Designing a minibinder against adenosylcobinamide kinase

The target, adenosylcobinamide kinase from Halomonadaceae (possibly one domain of it): MQLFIGGACAGKRDVVAARFLKANWWQLDAAKPFSDSQQALVADTPLVLTGVLEWLGAALERDDNDALRQQWQSDMAALCQHADELNAPLIIIANEVGRGIVPMQPEQRRLRDLNGWFVQDATTQAEHVWYVRHGLVMAVK

The starting binder, 88 residues long: GKTKLEKLAEKVTKEKKKELEKELEKDEEVESFDIEIKIHKNLSKEPKIIYVFFFVHVTSKEGNKDWYVVDIQFIEKNGEVKYQELEN

The site centers on the target's strand residues Ile5, Val129, Tyr131, Arg133, Leu136, Met138, Ala139 and Val140. Val119, Gln120 and Thr123 border it from a helix, and Glu96, Gly98, Arg99, Gly100 and His134 from loops. The binder meets this surface with three strands and its tail.

All structures and binding outcomes here are computed rather than measured. Each design is made from, and compared with, the best one so far, called the baseline. Swaps always refer to binder residues.

The first design is His40Ile/Lys65Leu/Leu86Tyr. His40, on the first strand, packs against target Leu136 and Met138, while Lys65 grazes target Gln120 and Leu86 grazes Arg133 and His134. The result is a large predicted loss. Ile40 keeps the same partners and binder Tyr51 gains contact with target Leu136, but binder Glu87 loses its backbone hydrogen bond to target Arg133. The bulkier Tyr86 may disturb the tail, though no swap can be singled out.

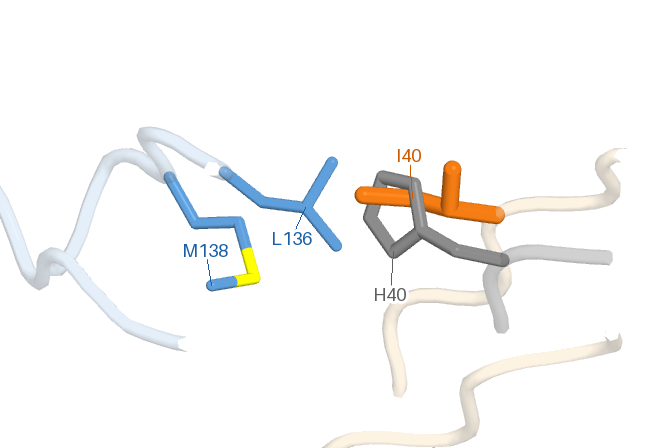
His40Ile beside target Leu136 and Met138, with the old side chain in gray, the new one in orange and target residues in blue. Each close-up shows one of several predicted models, with close polar atoms joined by dashes; only those that persist from model to model count as bonds in the text.

Thr3Ser alters a loop residue that has no steady contact with the target. Predicted binding is essentially unchanged. Serine makes no lasting contact either, and the baseline stays.

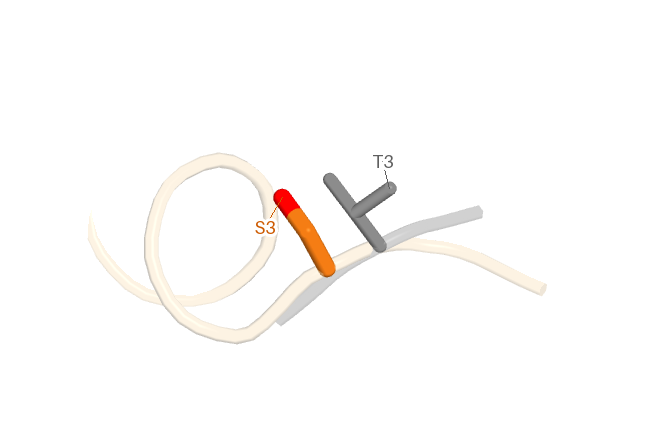
Thr3Ser, with no target residue close enough to draw.

In Lys38Glu/Phe55Tyr/Asp66Asn, Lys38 starts out lying against target Met138 and hydrogen bonding to the Ala139 backbone. Phe55, on the second strand, rests on target Tyr131, Met138 and Val140, and Asp66 brushes Gln120. The combination is expected to hurt badly, and no reliable binding pose emerges. Glutamate cannot donate lysine's hydrogen bond, and tyrosine brings a hydroxyl to a greasy patch. Either could contribute.

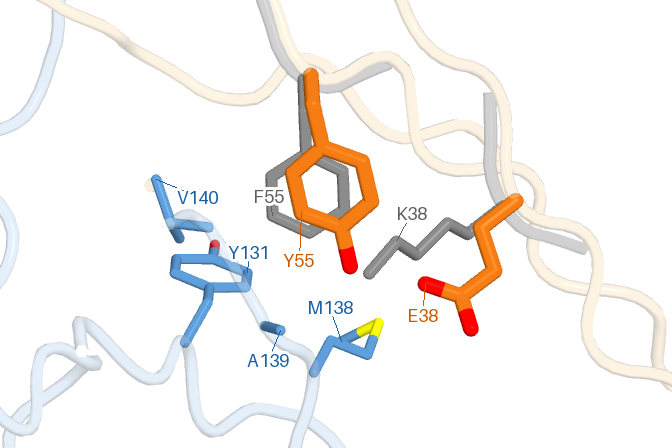
Phe55Tyr and Lys38Glu, overlaid on the earlier pose, with target Tyr131, Met138, Ala139 and Val140.

Next comes Tyr51Asp/Trp67Tyr/Val70Ile. Tyr51 leans on target His134, and Val70 just reaches Arg99. Trp67, on the third strand, nestles among target Ile5, Val119, Thr123, Val129, Tyr131 and Val140, and hydrogen bonds to Thr123. This design is computed to be strongly unfavorable, with no dependable placement on the target. Tyrosine may underfill the tryptophan's pocket, but the ring at position 51 disappears at the same time.

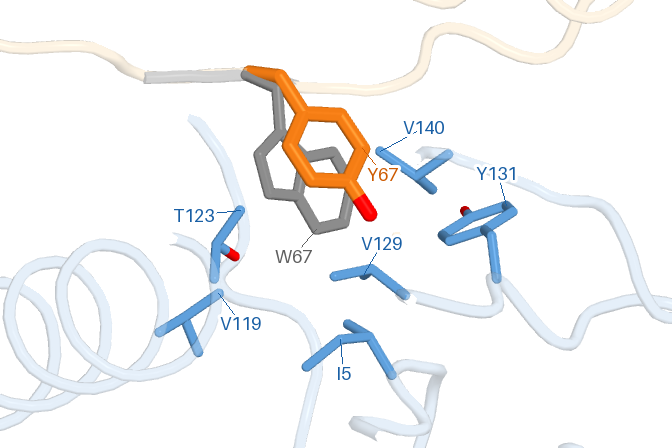
Trp67Tyr, overlaid on the earlier pose, among target Ile5, Val119, Thr123, Val129, Tyr131 and Val140.

Phe55Ser changes only the ring that covers target Tyr131, Met138 and Val140. The predicted loss is large, and the model cannot settle on a pose. A small, polar serine probably leaves this hydrophobic surface uncovered.

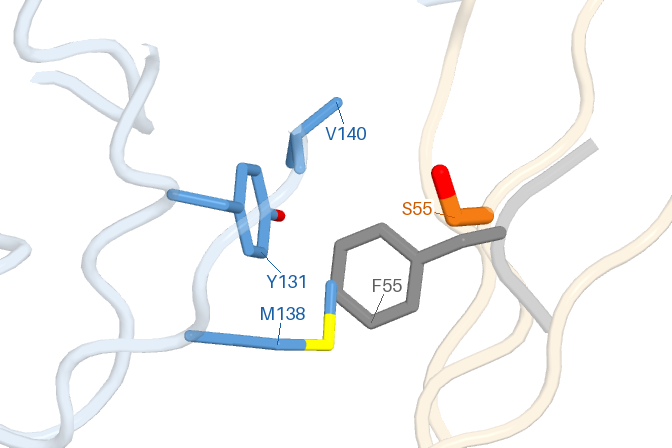
Phe55Ser with target Tyr131, Met138 and Val140.

Phe53Leu acts on the neighboring ring of the same strand, which touches target Arg133, His134, Leu136 and Met138. It is expected to hurt severely, again leaving the pose uncertain. Leucine is still hydrophobic, so the likely shortfall in this setting is the reach and flat face of the ring.

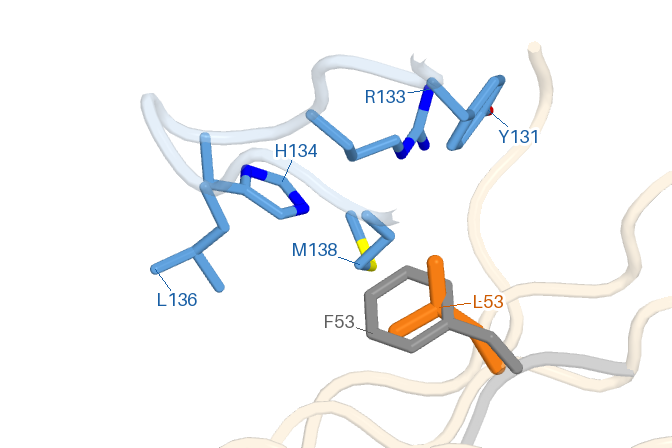
Phe53Leu with target Tyr131, Arg133, His134, Leu136 and Met138.

Val69Ala trims a third-strand residue that sits against target Tyr131. The swap is computed to be unfavorable. Alanine still touches Tyr131, but the surroundings shift. Binder Asp71 gives up its hydrogen bond to target His134 and engages Tyr131, binder Phe53 leaves target Arg133 and His134, and binder Tyr51 picks up target Leu136. Valine's bulk may help hold these neighbors in position.

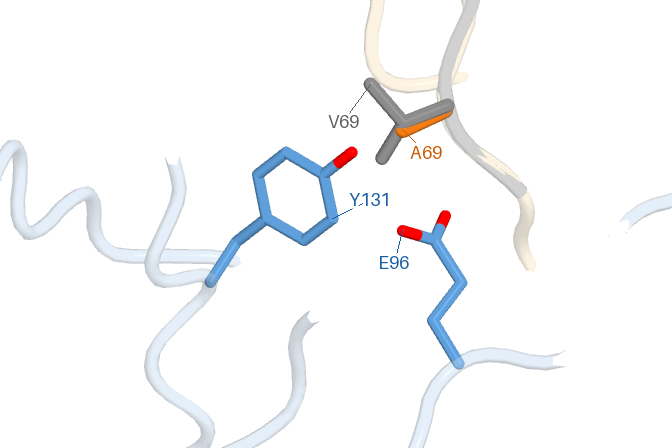
Val69Ala near target Glu96 and Tyr131.

Tyr51Trp/Phe53Val/Val69Ala enlarges the residue on target His134, shrinks the one spanning Arg133 to Met138, and trims the one on Tyr131. A steep predicted loss follows, without a trustworthy pose. Smaller side chains at 53 and 69 have each been unfavorable alone, so this says little about tryptophan at 51.

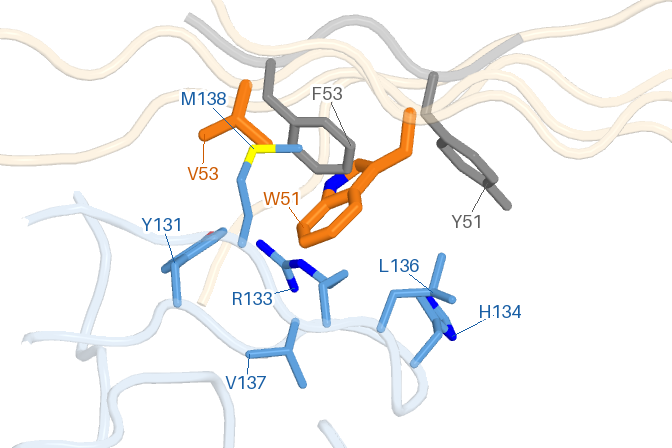
Phe53Val and Tyr51Trp with target Tyr131, Arg133, His134, Leu136 and Met138.

Tyr68Gln replaces a third-strand ring that lies against target Arg99. This is expected to hurt. Glutamine only skims the arginine, presumably because it lacks the broad aromatic face that suits arginine's flat, charged end.

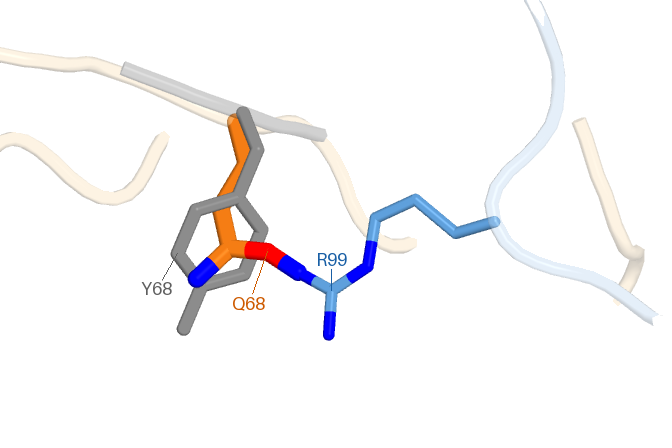
Tyr68Gln beside target Arg99.

Phe53Leu/Asp66Leu/Val70Ile changes the ring on target Arg133, His134, Leu136 and Met138, along with the residues that graze Gln120 and Arg99. The computed outcome is about even, so the baseline stands. Leu53 keeps only target Met138, but Leu66 now packs against target Gln120, and binder Asp71 against His134. Ile70 remains marginal. Since Phe53Leu alone is a large predicted loss, the added swaps apparently compensate, perhaps through the new packing at 66.

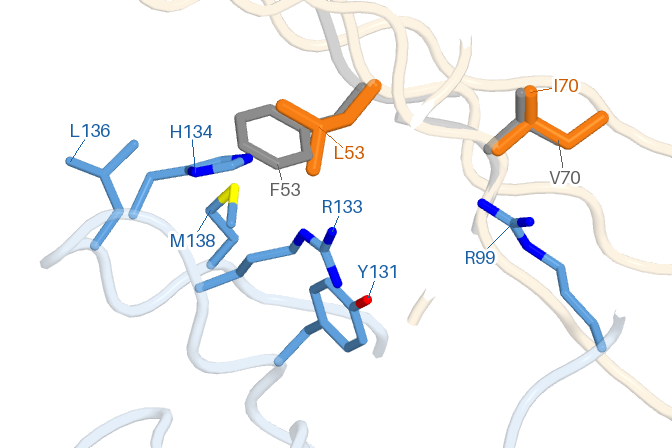
Phe53Leu and Val70Ile with target Arg99, Tyr131, Arg133, His134, Leu136 and Met138.

With Tyr51Gly/Trp67Gln/Val69Asn, the residues in question touch target His134, the pocket around Val119 and Thr123, and Tyr131, respectively. The design is computed to be highly unfavorable and finds no convincing pose. It removes a side chain and turns two hydrophobic ones polar, which likely strips away too much packing.

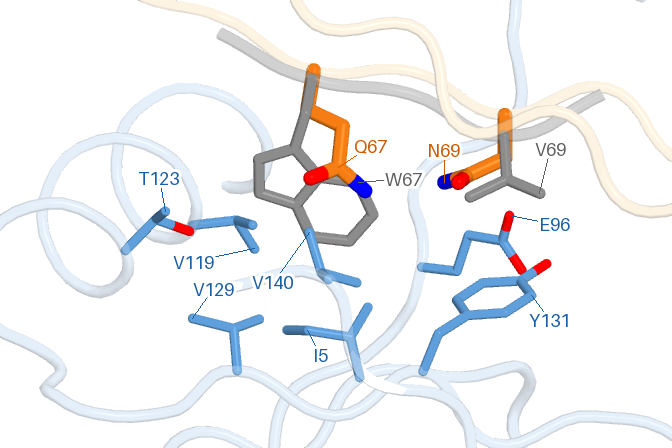
Trp67Gln and Val69Asn, overlaid on the earlier pose, with target Ile5, Val119, Thr123, Tyr131 and Val140.

Asp71Glu lengthens a third-strand acid that forms a salt bridge with target Arg133 and a hydrogen bond with His134. The swap is expected to help, and it becomes the baseline. Glutamate keeps both interactions and also packs along Arg133, while binder Gln73 gains a hydrogen bond to target His134. Binder Phe53 loses contact with that histidine, and binder Glu87 loses its backbone bond to target Arg133. The extra methylene probably lets the acid pair with the arginine while also lying against it.

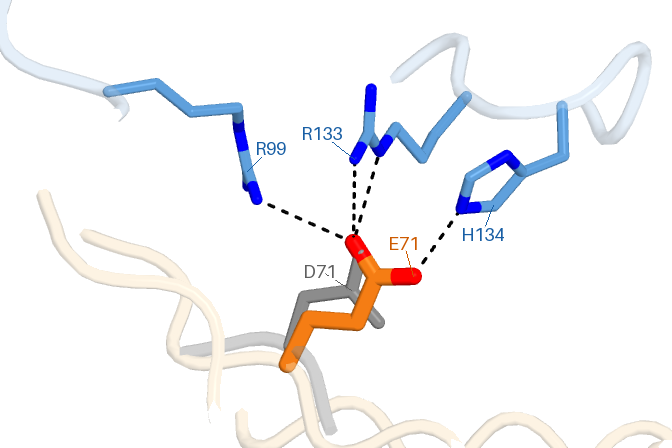
Asp71Glu with target Arg99, Arg133 and His134.

Asn42Phe/Leu86Thr/Asn88Arg is built on that new baseline. Here Asn42 has no steady contact, Leu86 grazes target Arg133, and the terminal Asn88 only brushes target Glu96, Gly98 and Arg99. The result is a predicted gain, and all three swaps carry forward. Arg88 forms a salt bridge with target Glu96, a hydrogen bond with Tyr131 and a backbone-to-backbone hydrogen bond with Arg99. Phe42 and Thr86 make only glancing contact, with target Leu136 and Arg133 respectively. Anchoring the tail is the most plausible explanation, though Asn88Arg is not tested alone.

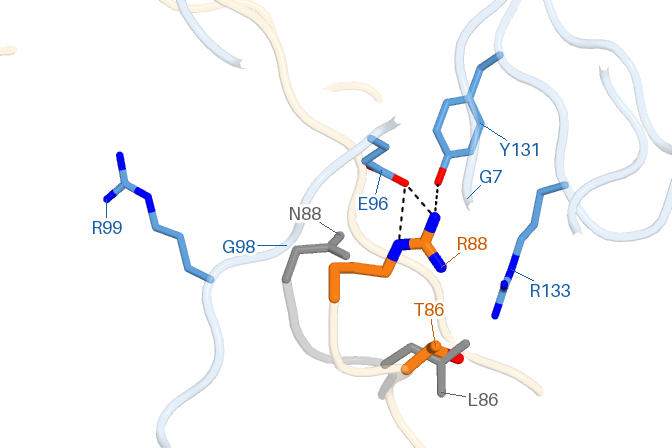
Asn88Arg and Leu86Thr with target Glu96, Gly98, Arg99, Tyr131 and Arg133.

His57Tyr changes a second-strand residue resting on target Val140. It is computed to be roughly neutral and is not kept. Tyrosine preserves the packing and adds a hydrogen bond to the Val140 backbone, showing that an extra bond need not improve a prediction.

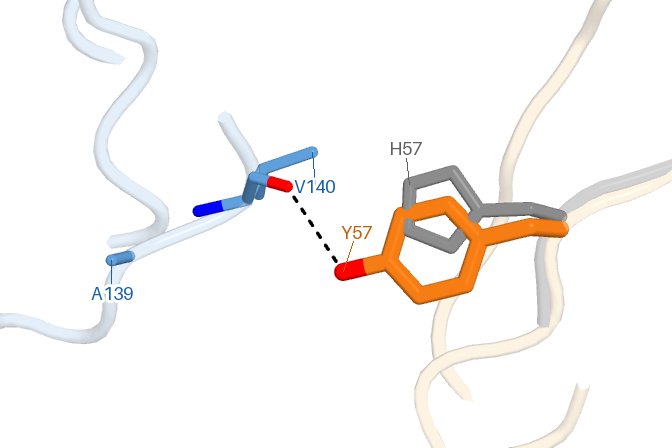
His57Tyr beside target Ala139 and Val140.

Phe55Val/His57Asn/Arg88Lys involves the ring on target Tyr131, Met138 and Val140, the histidine on Val140, and the tail's link to Glu96, Arg99 and Tyr131. Together these swaps are expected to hurt greatly. Val55 retains only Val140, Asn57 trades packing for a hydrogen bond to that residue's backbone, and Lys88 holds no steady contact. Binder Lys38, His40 and Phe53 also lose their links to target Ala139, Met138 and Tyr131, respectively. Positive charge alone does not preserve the tail's contacts here, although the smaller residue at 55 may be loosening the whole interface.

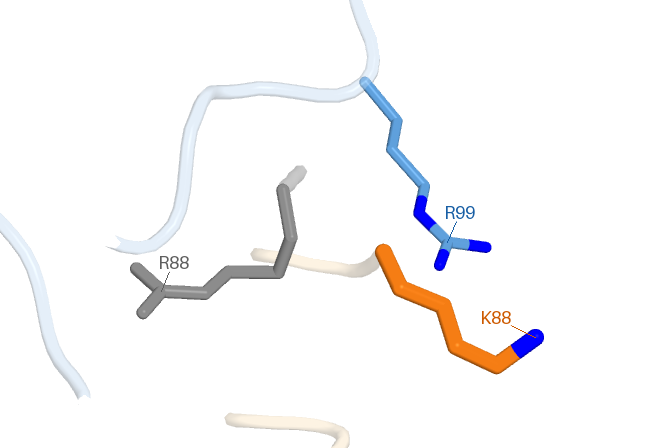
Arg88Lys near target Arg99, with the old binder overlaid on the new pose.

In Tyr51Asp/Asp66Thr/Trp67Val, the outgoing residues lean on target His134, brush Gln120 and fill the pocket by Val119 and Thr123. The predicted loss is heavy, and no pose is well supported. Valine is much smaller than tryptophan and cannot make its side-chain hydrogen bond, but the change at 51 again clouds the cause.

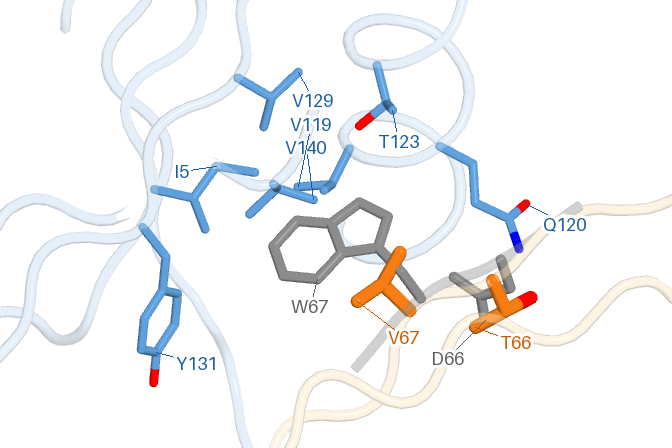
Trp67Val and Asp66Thr, overlaid on the earlier pose, with target Ile5, Val119, Gln120, Thr123, Tyr131 and Val140.

Lys38Asp/Phe55Glu/Gln73Leu alters the lysine on target Met138 and Ala139, the ring on Tyr131, Met138 and Val140, and a glutamine that now only grazes Arg133 and His134. It is computed to be very unfavorable, with the binder's placement unresolved. Burying a charge on the hydrophobic patch is probably costly, and the loss of lysine's hydrogen bond may add to that.

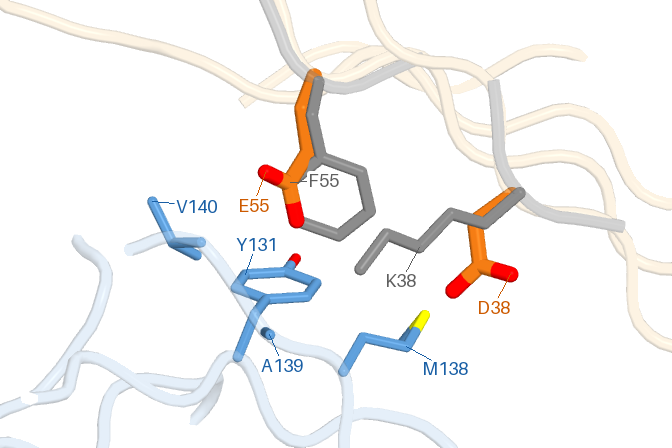
Phe55Glu and Lys38Asp, overlaid on the earlier pose, with target Tyr131, Met138, Ala139 and Val140.

The best design overall is therefore Asn42Phe/Asp71Glu/Leu86Thr/Asn88Arg, a large predicted gain over the start, with a confidently modelled interface.

Its sequence: GKTKLEKLAEKVTKEKKKELEKELEKDEEVESFDIEIKIHKFLSKEPKIIYVFFFVHVTSKEGNKDWYVVEIQFIEKNGEVKYQETER

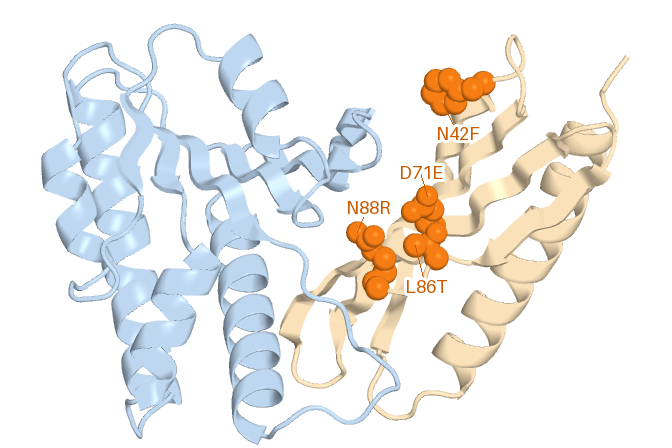
The final complex, with the target in pale blue, the binder in pale orange and the side chains that differ from the start as orange spheres.

For this target, the predictions favor a well-filled hydrophobic center. That means phenylalanines at binder positions 53 and 55 over target Tyr131, Leu136, Met138 and Val140, and valine rather than alanine at 69. Leucine at 53 is tolerated only alongside other swaps. Trp67 in the pocket by target Thr123 looks worth keeping, although it was only ever replaced together with Tyr51. Lys38 and His40 complete the cover of target Met138, though neither was tested alone.

Around that center, the predictions favor glutamate at binder position 71 for target Arg133 and His134, and probably arginine at 88 for target Glu96, Arg99 and Tyr131. Position 57 takes histidine or tyrosine, and tyrosine beat glutamine at 68 in the starting binder. The changes to avoid are those that shrink the central side chains or put polar or charged groups in their place.